# Designing a nanobody against an AbiEii toxin

The target is the nucleotidyl transferase AbiEii toxin (Type IV TA system) from Anaerocolumna, possibly just one domain of it.

Target sequence: MAGIFGKMFDMRSKDEKQRDFEAYSKRIFPYGDSHKEKVSEILTALYPKTNIKYLRMYYILLKDEMTGEDAVDFEAAAKKLIKKSMIKVTPELNADLHALLLADFEIDENLNFPSIEEIHEMSKNLVNKE

Starting nanobody, numbered sequentially along the chain: QVQLQESGGGLVQAGGSLRLSCAASGTKIIYNSMGWYRQAPGKQREWVAGITVFSRTSYADFVKGRFTISRDNAKNTVFLQMNSLKPEDTAVYYCNRINRRRNKPYEPWGKGTQVTVSS

Here is the predicted structure of the unmutated complex.
């Protein structure tokens, strides 16, 4: 179970906060810092003009919504998060992030992500899913 | 209601070929890794081939080089091209979506399609 309290009422000790952060990070990037760095590289390559800190945060929040027992699909996650994002979220950006998330859910420790060209091709197909 | 319908099986001589199809309804396969499995009488169901969302393929050792899995997301269909068939390939073949969060196929299974290879 993620977090016991919201940030305003966080009564956890320093050690508990660190342990919970590590558990959360492992859930989002099960293959560690190399996994996070690979995703960050792809995000930077897709959107070099977008602040990587905010783009990565939006991505992490999308992944979090799509993970776990109460996971929702991408469209529901994006709808929930688009008003709260610190970046300009366009339909093209969302389609590219959706494609990247589909790859991310399939990755293993070798981190063999698709190329930028493959991501763009998948995003076109996701937009035309009907 | 998710339904997967396997077809394309039949009787074929050893060395022959068959192409299996798996048509999905009630879901879009573009979101899923897909797999083919088989079950011979008296044996446990075993994985045969898989294809990821980005169309990367993998194969069990016993079928590498002879079978090719493919997908057509627009037709919501997965295929298994089976060449150089051997009597040992005789089984009921099933397709399924792979639940990557649980790392196993979804239940329930479809009816499958019978492949019989005579010597």
């Amino acid at each position: 179970m993620a977090g016991i309290f919201g940030k305003m009422f966080d009564m956890r000790s320093k050690d508990e906060k660190q342990r919970d952060f590590e558990a959360y990070s492992k859930r989002i990037f099960p293959y560690g810092d190399s996994h996070k760095e690979k995703v960050s590289e792809i995000l930077t390559a897709l959107y070099p003009k977008t602040n990587i800190k905010y783009l990565r945060m939006y991505y992490i929040l999308l992944k979090d919504e799509m993970t776990g027992e109460d996971a929702v699909d991408f469209e529901a996650a994006a709808k929930k998060l688009i008003k709260k994002s610190m970046i300009k979220v366009t339909p093209e950006l969302n389609a590219d992030l959706h494609a990247l998330l589909l790859a991310d859910f399939e990755i293993d420790e070798n981190l063999n992500f698709p190329s930028i060209e493959e991501i763009h091709e998948m995003s076109k197909n996701l937009v035309n899913k009907e | 209601q998710v339904q997967l319908q396997e077809s394309g099986g039949g009787l074929v001589q050893a060395g022959g070929s068959l192409r299996l199809s798996c048509a999905a309804s009630g879901t879009k396969i573009i979101y899923n890794s897909m797999g083919w499995y088989r079950q011979a009488p008296g044996k446990q169901r075993e994985w045969v081939a898989g294809i990821t969302v980005f169309s990367r393929t993998s194969y069990a050792d016993f079928v590498k080089g002879r079978f090719t899995i493919s997908r057509d997301n627009a037709k919501n269909t997965v295929f298994l091209q089976m060449n150089s068939l051997k009597p040992e390939d005789t089984a009921v073949y099933y397709c399924n979506r792979i639940n990557r969060r649980r790392n196993k196929p979804y239940e329930p299974w479809g009816k499958g399609t019978q492949v019989t290879v005579s010597s």

All structures and binding changes here come from computed predictions, and none has been measured.

## CDR2 and CDR3 on the target's surface

Is F54→Y in the binder's CDR2 likely to improve, impair or maintain binding? It likely maintains it. F54 nestles among target A99, L102, A103, P114, E118 and M122. Tyrosine keeps this packing except at L102 and adds a hydrogen bond to the backbone of A99. The shared aromatic ring seems to do the work, and the starting design remains the parent sequence.

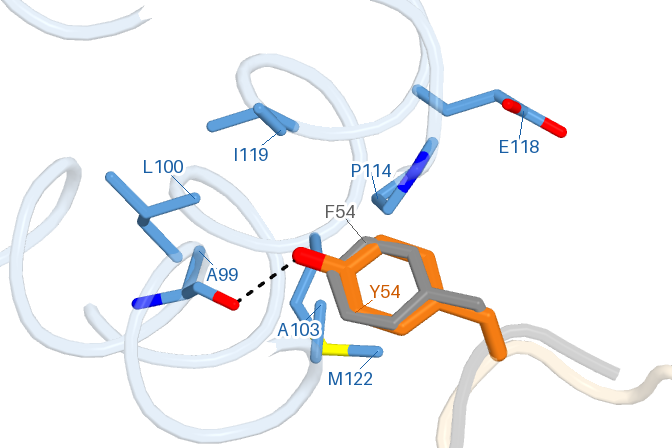
F54→Y, with the old side chain in gray, the new one in orange and target residues, including A99, P114 and M122, in blue. These views use one predicted model apiece and draw its polar contacts as dashes; a bond that most other predictions lack is treated as absent in the text.

With R101→K in CDR3, would you expect a stronger or weaker binder? Neither, as the prediction is comparable to before. Arginine donates a hydrogen bond to the backbone of target M66, whereas lysine only grazes G68. That bond apparently adds little on its own, and the mutation is not kept.

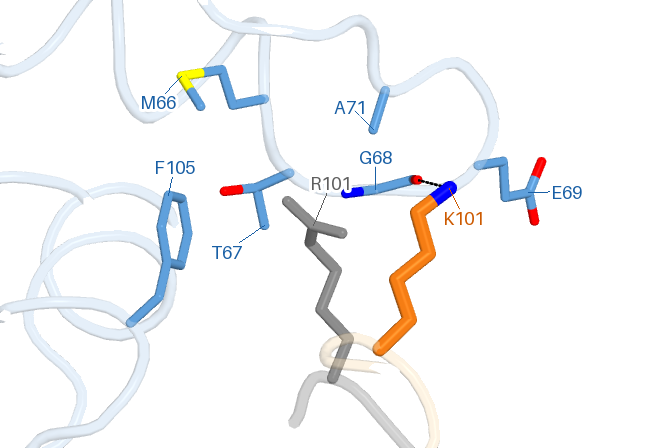
R101→K beside target M66, T67 and G68.

Does Y31→F/F54→T leave predicted binding better or worse than the parent sequence's? Far worse. In the parent, Y31 of CDR1 rests against target H98 and L126 while F54 fills its largely hydrophobic site, but the variant cannot be placed on the target with confidence. Trading a broad ring for a small polar side chain is a plausible cause, although the two mutations cannot be judged separately.

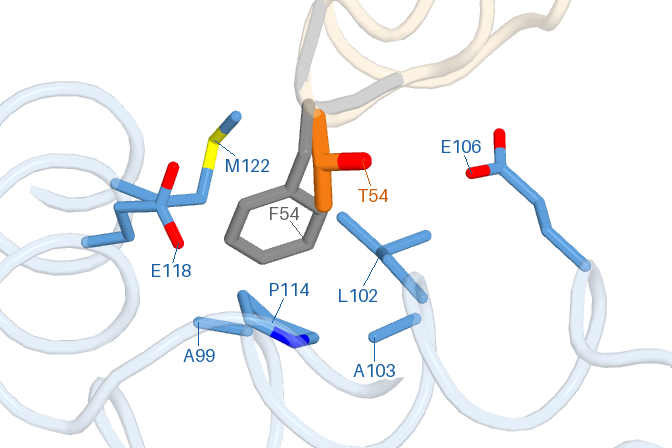
F54→T laid onto the earlier design's pose, near target A99, L102 and M122.

If we swap in R100→I, does the modelled binder hold onto the target any differently? Yes, its hold weakens. R100 of CDR3 packs against target F105 and E106, hydrogen bonds to the F105 backbone and forms a salt bridge with E106. Isoleucine retains only the packing on F105, which suggests that this position needs arginine's reach and polar tip.

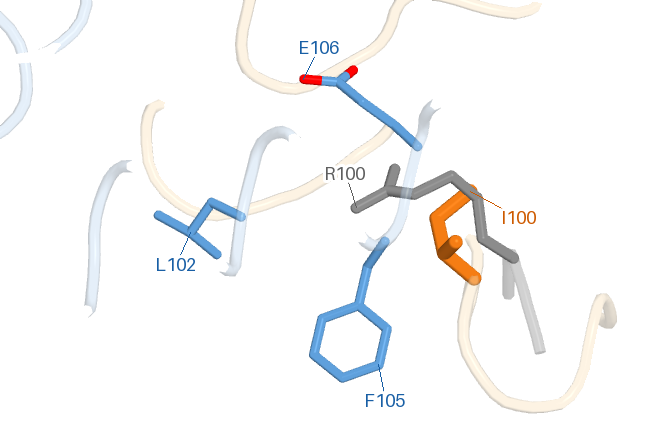
R100→I with target L102, F105 and E106.

Is R56→H in CDR2 tolerated without loss of predicted affinity? No, the expected loss is large. R56 forms a salt bridge with target E118 and hydrogen bonds to the backbone of N112 and F113. With histidine, no reliable binding pose emerges. Shorter and mostly uncharged, it may be a poor fit beside this acidic side chain and exposed backbone.

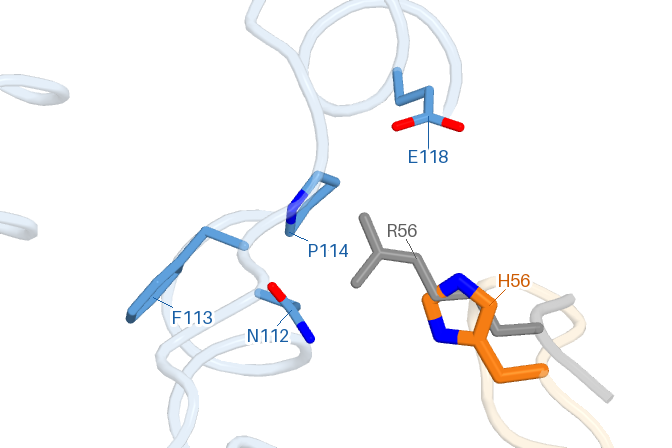
R56→H near target N112, F113 and E118.

## CDR1 and the target's C-terminal end

True or false: would K28→R outperform the parent sequence in predicted binding? True. The binder's K28 only brushes target K129 and E130, while arginine settles against K129, perhaps because its flat guanidinium group offers more surface for packing. Although binder F54 loses contact with target L102, the variant comes out ahead and becomes the parent sequence.

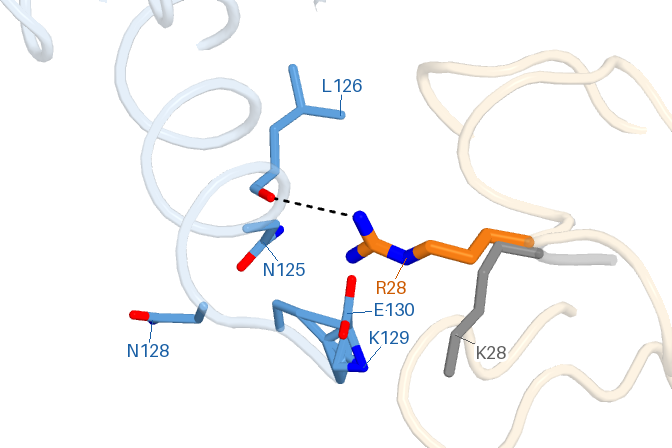
K28→R beside target N128, K129 and E130.

Would you estimate that R28→W improves, impairs or maintains binding? It likely impairs it. Tryptophan gives up the packing on target K129 and finds no lasting contact in its place, even though binder F54 returns to target L102. This polar end of the target seems to suit a flexible, charged side chain more than a rigid ring, so R28 stays.

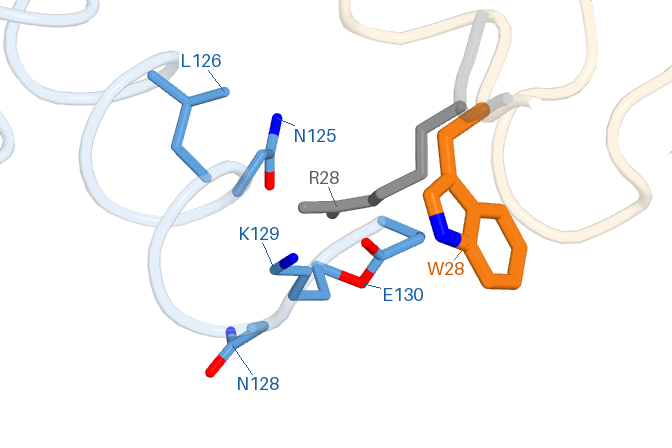
R28→W near target N125, N128 and K129.

## Target E106 and the neighboring hydrophobic patch

If S33→Y were made in CDR1, would you predict a stronger or weaker binder? Much weaker. Serine hydrogen bonds to target E106, and with tyrosine the complex has no dependable pose. Both side chains carry a hydroxyl, so the likelier problem is bulk: binder T52 and V53 already sit close to the same glutamate.

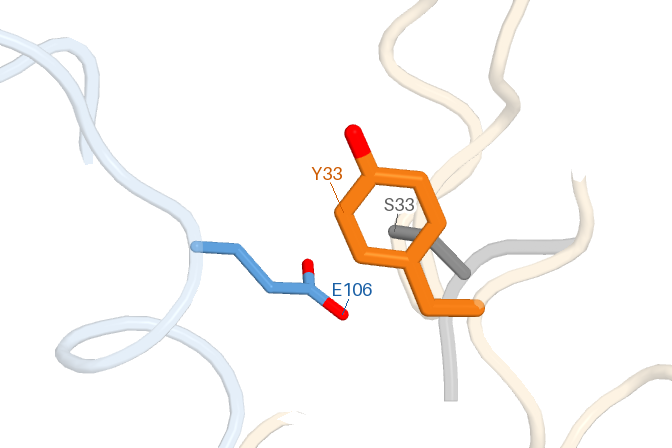
S33→Y next to target E106.

Can you tell whether V53→L in CDR2 makes predicted binding better or worse? Far worse. Valine packs against target L102 and E106 while its backbone hydrogen bonds to E106. Leucine is just one carbon larger, yet no convincing complex forms. The fit is probably tight enough that a longer side chain, branched at a different atom, pushes the loop out of place.

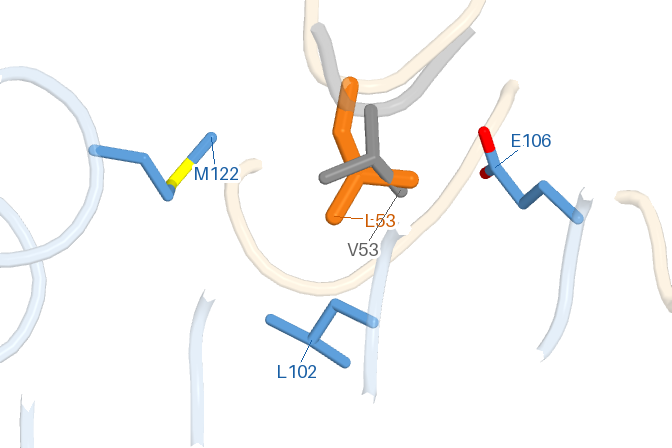
V53→L among target L102, E106 and M122.

Once T52→P is swapped in, is the binder expected to grip any differently? Yes, less firmly. Threonine and proline each make only glancing contact with target E106, but the binder as a whole shifts. Its I30 leaves target M122 and L126, and its Y31 leaves H98 for M122. Its F54 gains packing on L102 and a backbone hydrogen bond to E106, without making up the difference. Proline's constrained backbone may reshape CDR2 and so dislodge CDR1.

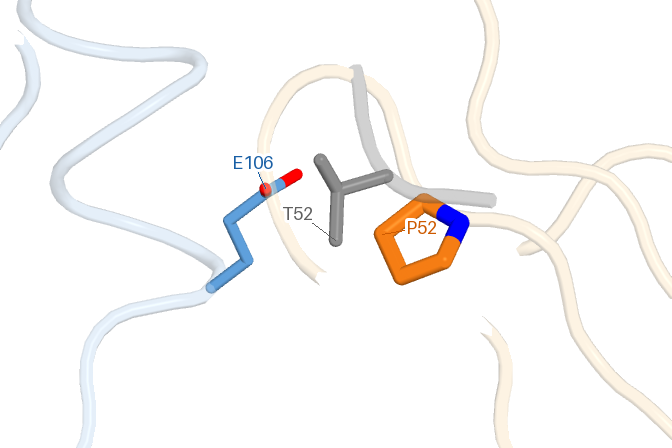
T52→P beside target E106.

Can the binder take F54→S without losing predicted affinity? No, it falls sharply. In the current parent, F54 touches target A99, A103, P114, E118 and M122, and the serine variant has no trustworthy pose. A small polar residue presumably leaves this patch uncovered. It also shows that removing the ring can be enough for a large loss, with Y31 untouched.

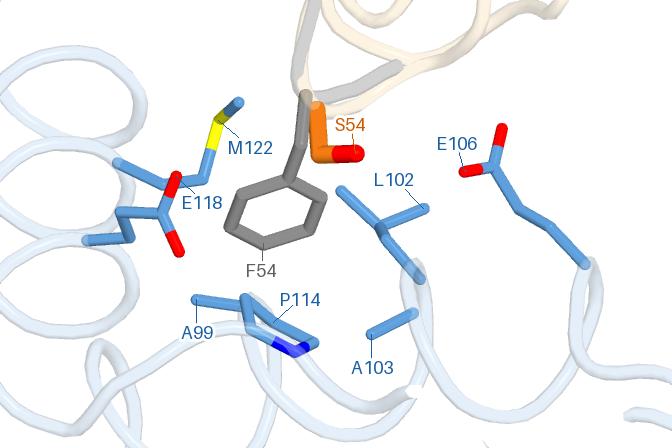
F54→S laid onto the earlier design's pose, near target A99, P114 and M122.

Is it true that F54→I would beat the parent sequence in modelled binding? No, it would fall far behind. Isoleucine is hydrophobic, but it too leaves the binder without a credible placement. Branched close to the backbone, it probably cannot span the surface that phenylalanine covers from target A99 to P114 and M122.

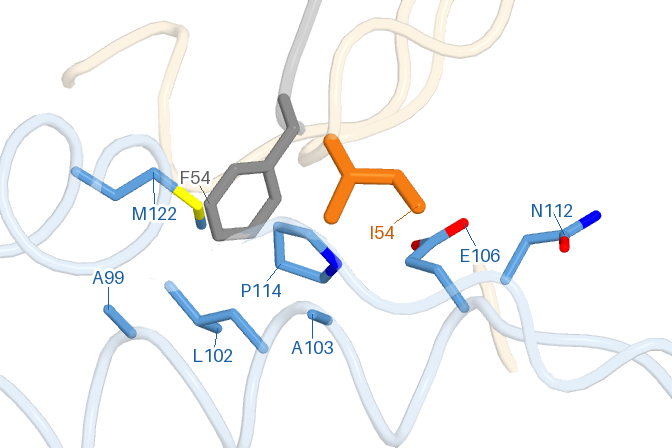
F54→I among target A99, A103, P114 and M122.

What is your estimate for F54→L: improved, impaired or maintained binding? Likely impaired, and severely. Leucine branches at the same atom as phenylalanine, yet the pose is again uncertain. Among the replacements for F54, only tyrosine holds up, which points to a need for a flat aromatic ring against these target residues.

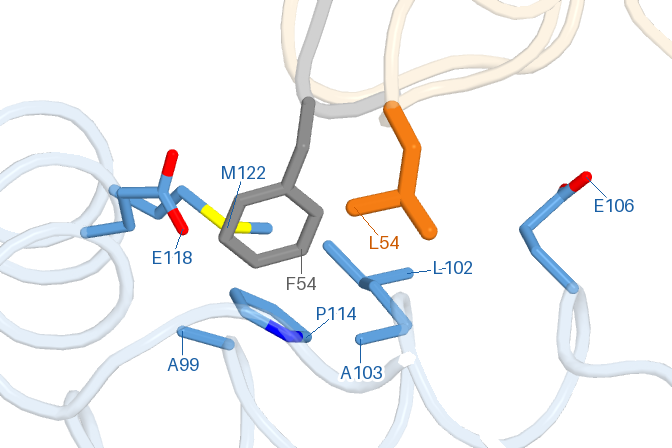
F54→L among target A99, L102, P114 and M122.

## CDR3 and the target loop after M66

Would N99→G/R102→S in CDR3 give a stronger or weaker predicted binder? Stronger. Neither position makes steady contact with the target before or after, so the changes appear elsewhere. Binder R28 gains hydrogen bonds to the backbone of target N125 and N128, binder Y31 reaches target A71, and binder R100 stops packing on target E106. Smaller residues may let CDR3 settle differently, but neither mutation can be credited alone. Both enter the parent sequence.

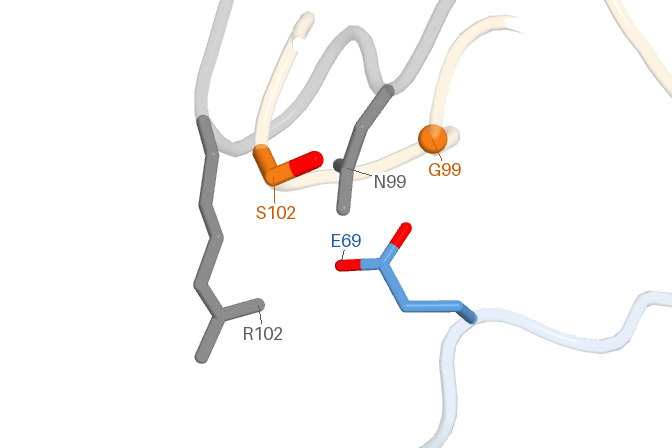
N99→G/R102→S with target E69.

Does R101→S make the modelled binding better or worse? Better. By now, arginine has only a faint contact with target M66. Serine hydrogen bonds to the backbone of M66 and G68, packs against G68 and uses its own backbone to bond with D70, while neighboring binder R100 gains packing on M66. A short polar side chain seems to let the loops draw closer than arginine or lysine allows.

Some contacts go: binder Y31 leaves target A71, S33 loses its hydrogen bond to target E106, and V53 stops packing on that glutamate. R101→S is carried forward nonetheless.

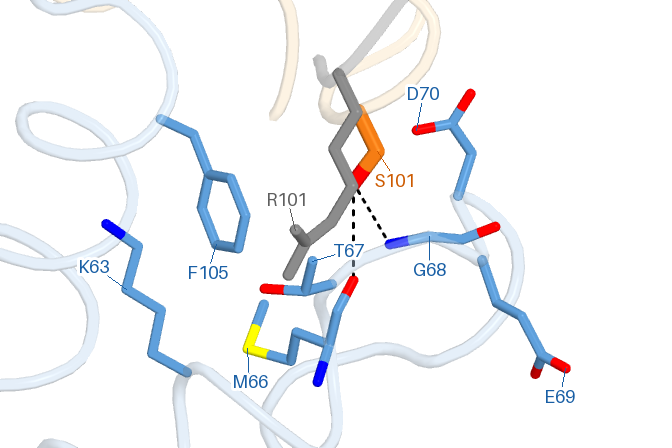
R101→S against target M66, G68 and D70.

## Contacts across the three CDRs

With T52→K/R56→K swapped in, does the predicted hold on the target change? Not really. T52 now hydrogen bonds to target E106 and packs against it, and lysine keeps only the packing. Meanwhile, binder S33 and V53 recover their lost E106 contacts, and binder S101 stops packing on target G68. R56 no longer engages the target steadily, nor does its replacement, so this position may matter less than it once did. The trades appear to balance, and the parent sequence is unchanged.

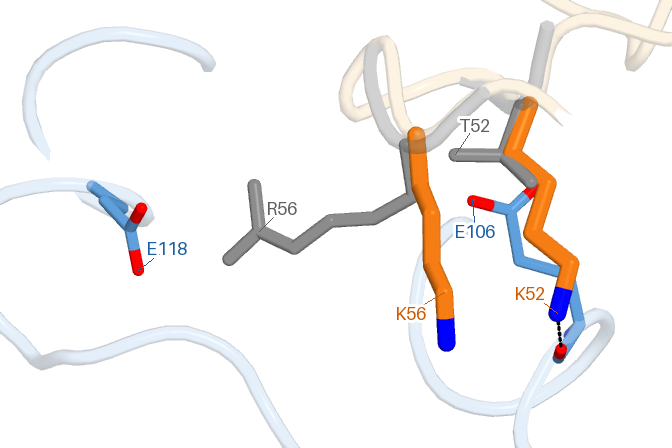
T52→K/R56→K with target E106 and E118.

Is Y31→W/R100→Y tolerated with predicted affinity intact? No, it drops steeply, and no pose is well supported. In the parent, binder Y31 lies against target H98 and L126. Binder R100 now hydrogen bonds to the backbone of target M66, E69 and V72, packs on M66, D70 and F105, and bonds to D70 through its own backbone. Tyrosine is unlikely to reproduce that network, and tryptophan may crowd its site, but either or both could be responsible.

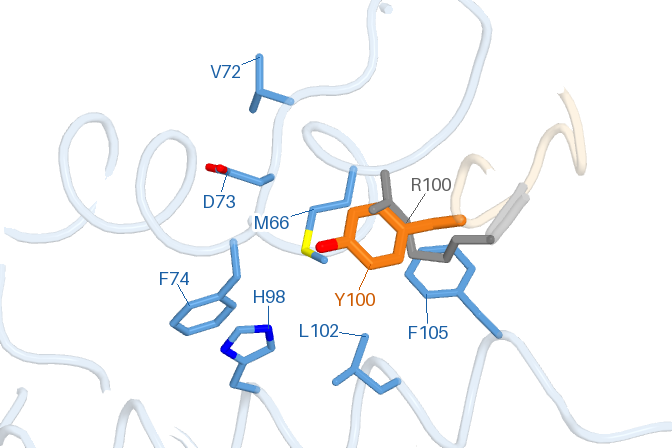
R100→Y near target M66, V72 and F105.

True or false: would I30→T in CDR1 outdo the parent sequence in computed binding? False, it would do far worse. Isoleucine packs against target M122, N125 and L126, whereas threonine keeps no stable contact. Binder R28 also loses its packing on target K129 and its hydrogen bonds to the backbone of N125 and L126. The hydrophobic side chain apparently anchors CDR1 on this helix and positions R28 too.

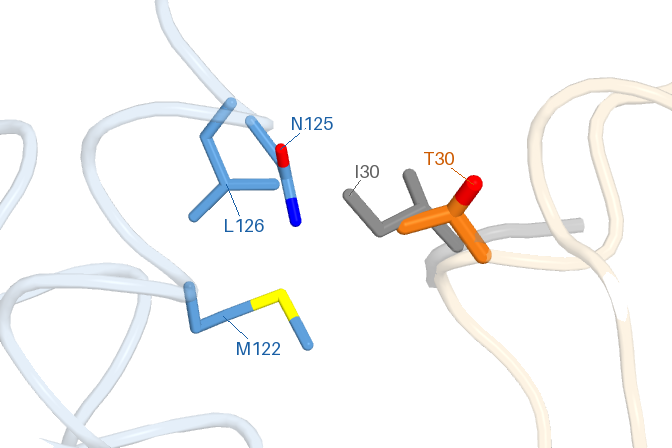
I30→T beside target M122, N125 and L126.

## What this target wants from a binder

The best design overall carries K28→R/N99→G/R101→S/R102→S. It is predicted to bind far better than the starting nanobody, with a confidently modelled interface.

Final sequence: QVQLQESGGGLVQAGGSLRLSCAASGTRIIYNSMGWYRQAPGKQREWVAGITVFSRTSYADFVKGRFTISRDNAKNTVFLQMNSLKPEDTAVYYCNRIGRSSNKPYEPWGKGTQVTVSS

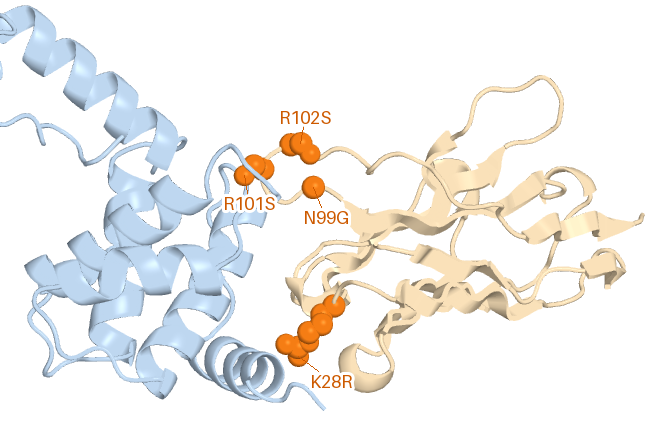
The whole final complex, with the target in pale blue, the binder in pale orange and side chains that differ from the start as orange spheres.

The predictions favor a closely fitted hydrophobic center. Binder position 54 needs an aromatic ring, phenylalanine or tyrosine, against target A99, L102, A103, P114 and M122. Beside it, compact V53 packs on target L102 and M122, and T52 hydrogen bonds to E106. In CDR1, I30 supplies hydrophobic packing on the target's M122 to L126 stretch, and Y31 covers H98 and L126, though it is never varied alone.

Around that center, the predictions favor hydrogen bonds to the target's backbone. Arginine at binder position 28 reaches target N125, L126 and N128, and arginine at 100 reaches M66, E69 and V72. Small residues suit the adjoining CDR3 positions: serine at 101, and glycine at 99 together with serine at 102, which ends up hydrogen bonded to target D70.

The changes to avoid, by the same predictions, are a nonaromatic residue at binder position 54, extra bulk at 33 or 53, proline at 52, threonine at 30, tryptophan at 28 and loss of the arginine at 100. Histidine at 56 is also disfavored, at least while R56 engages target E118.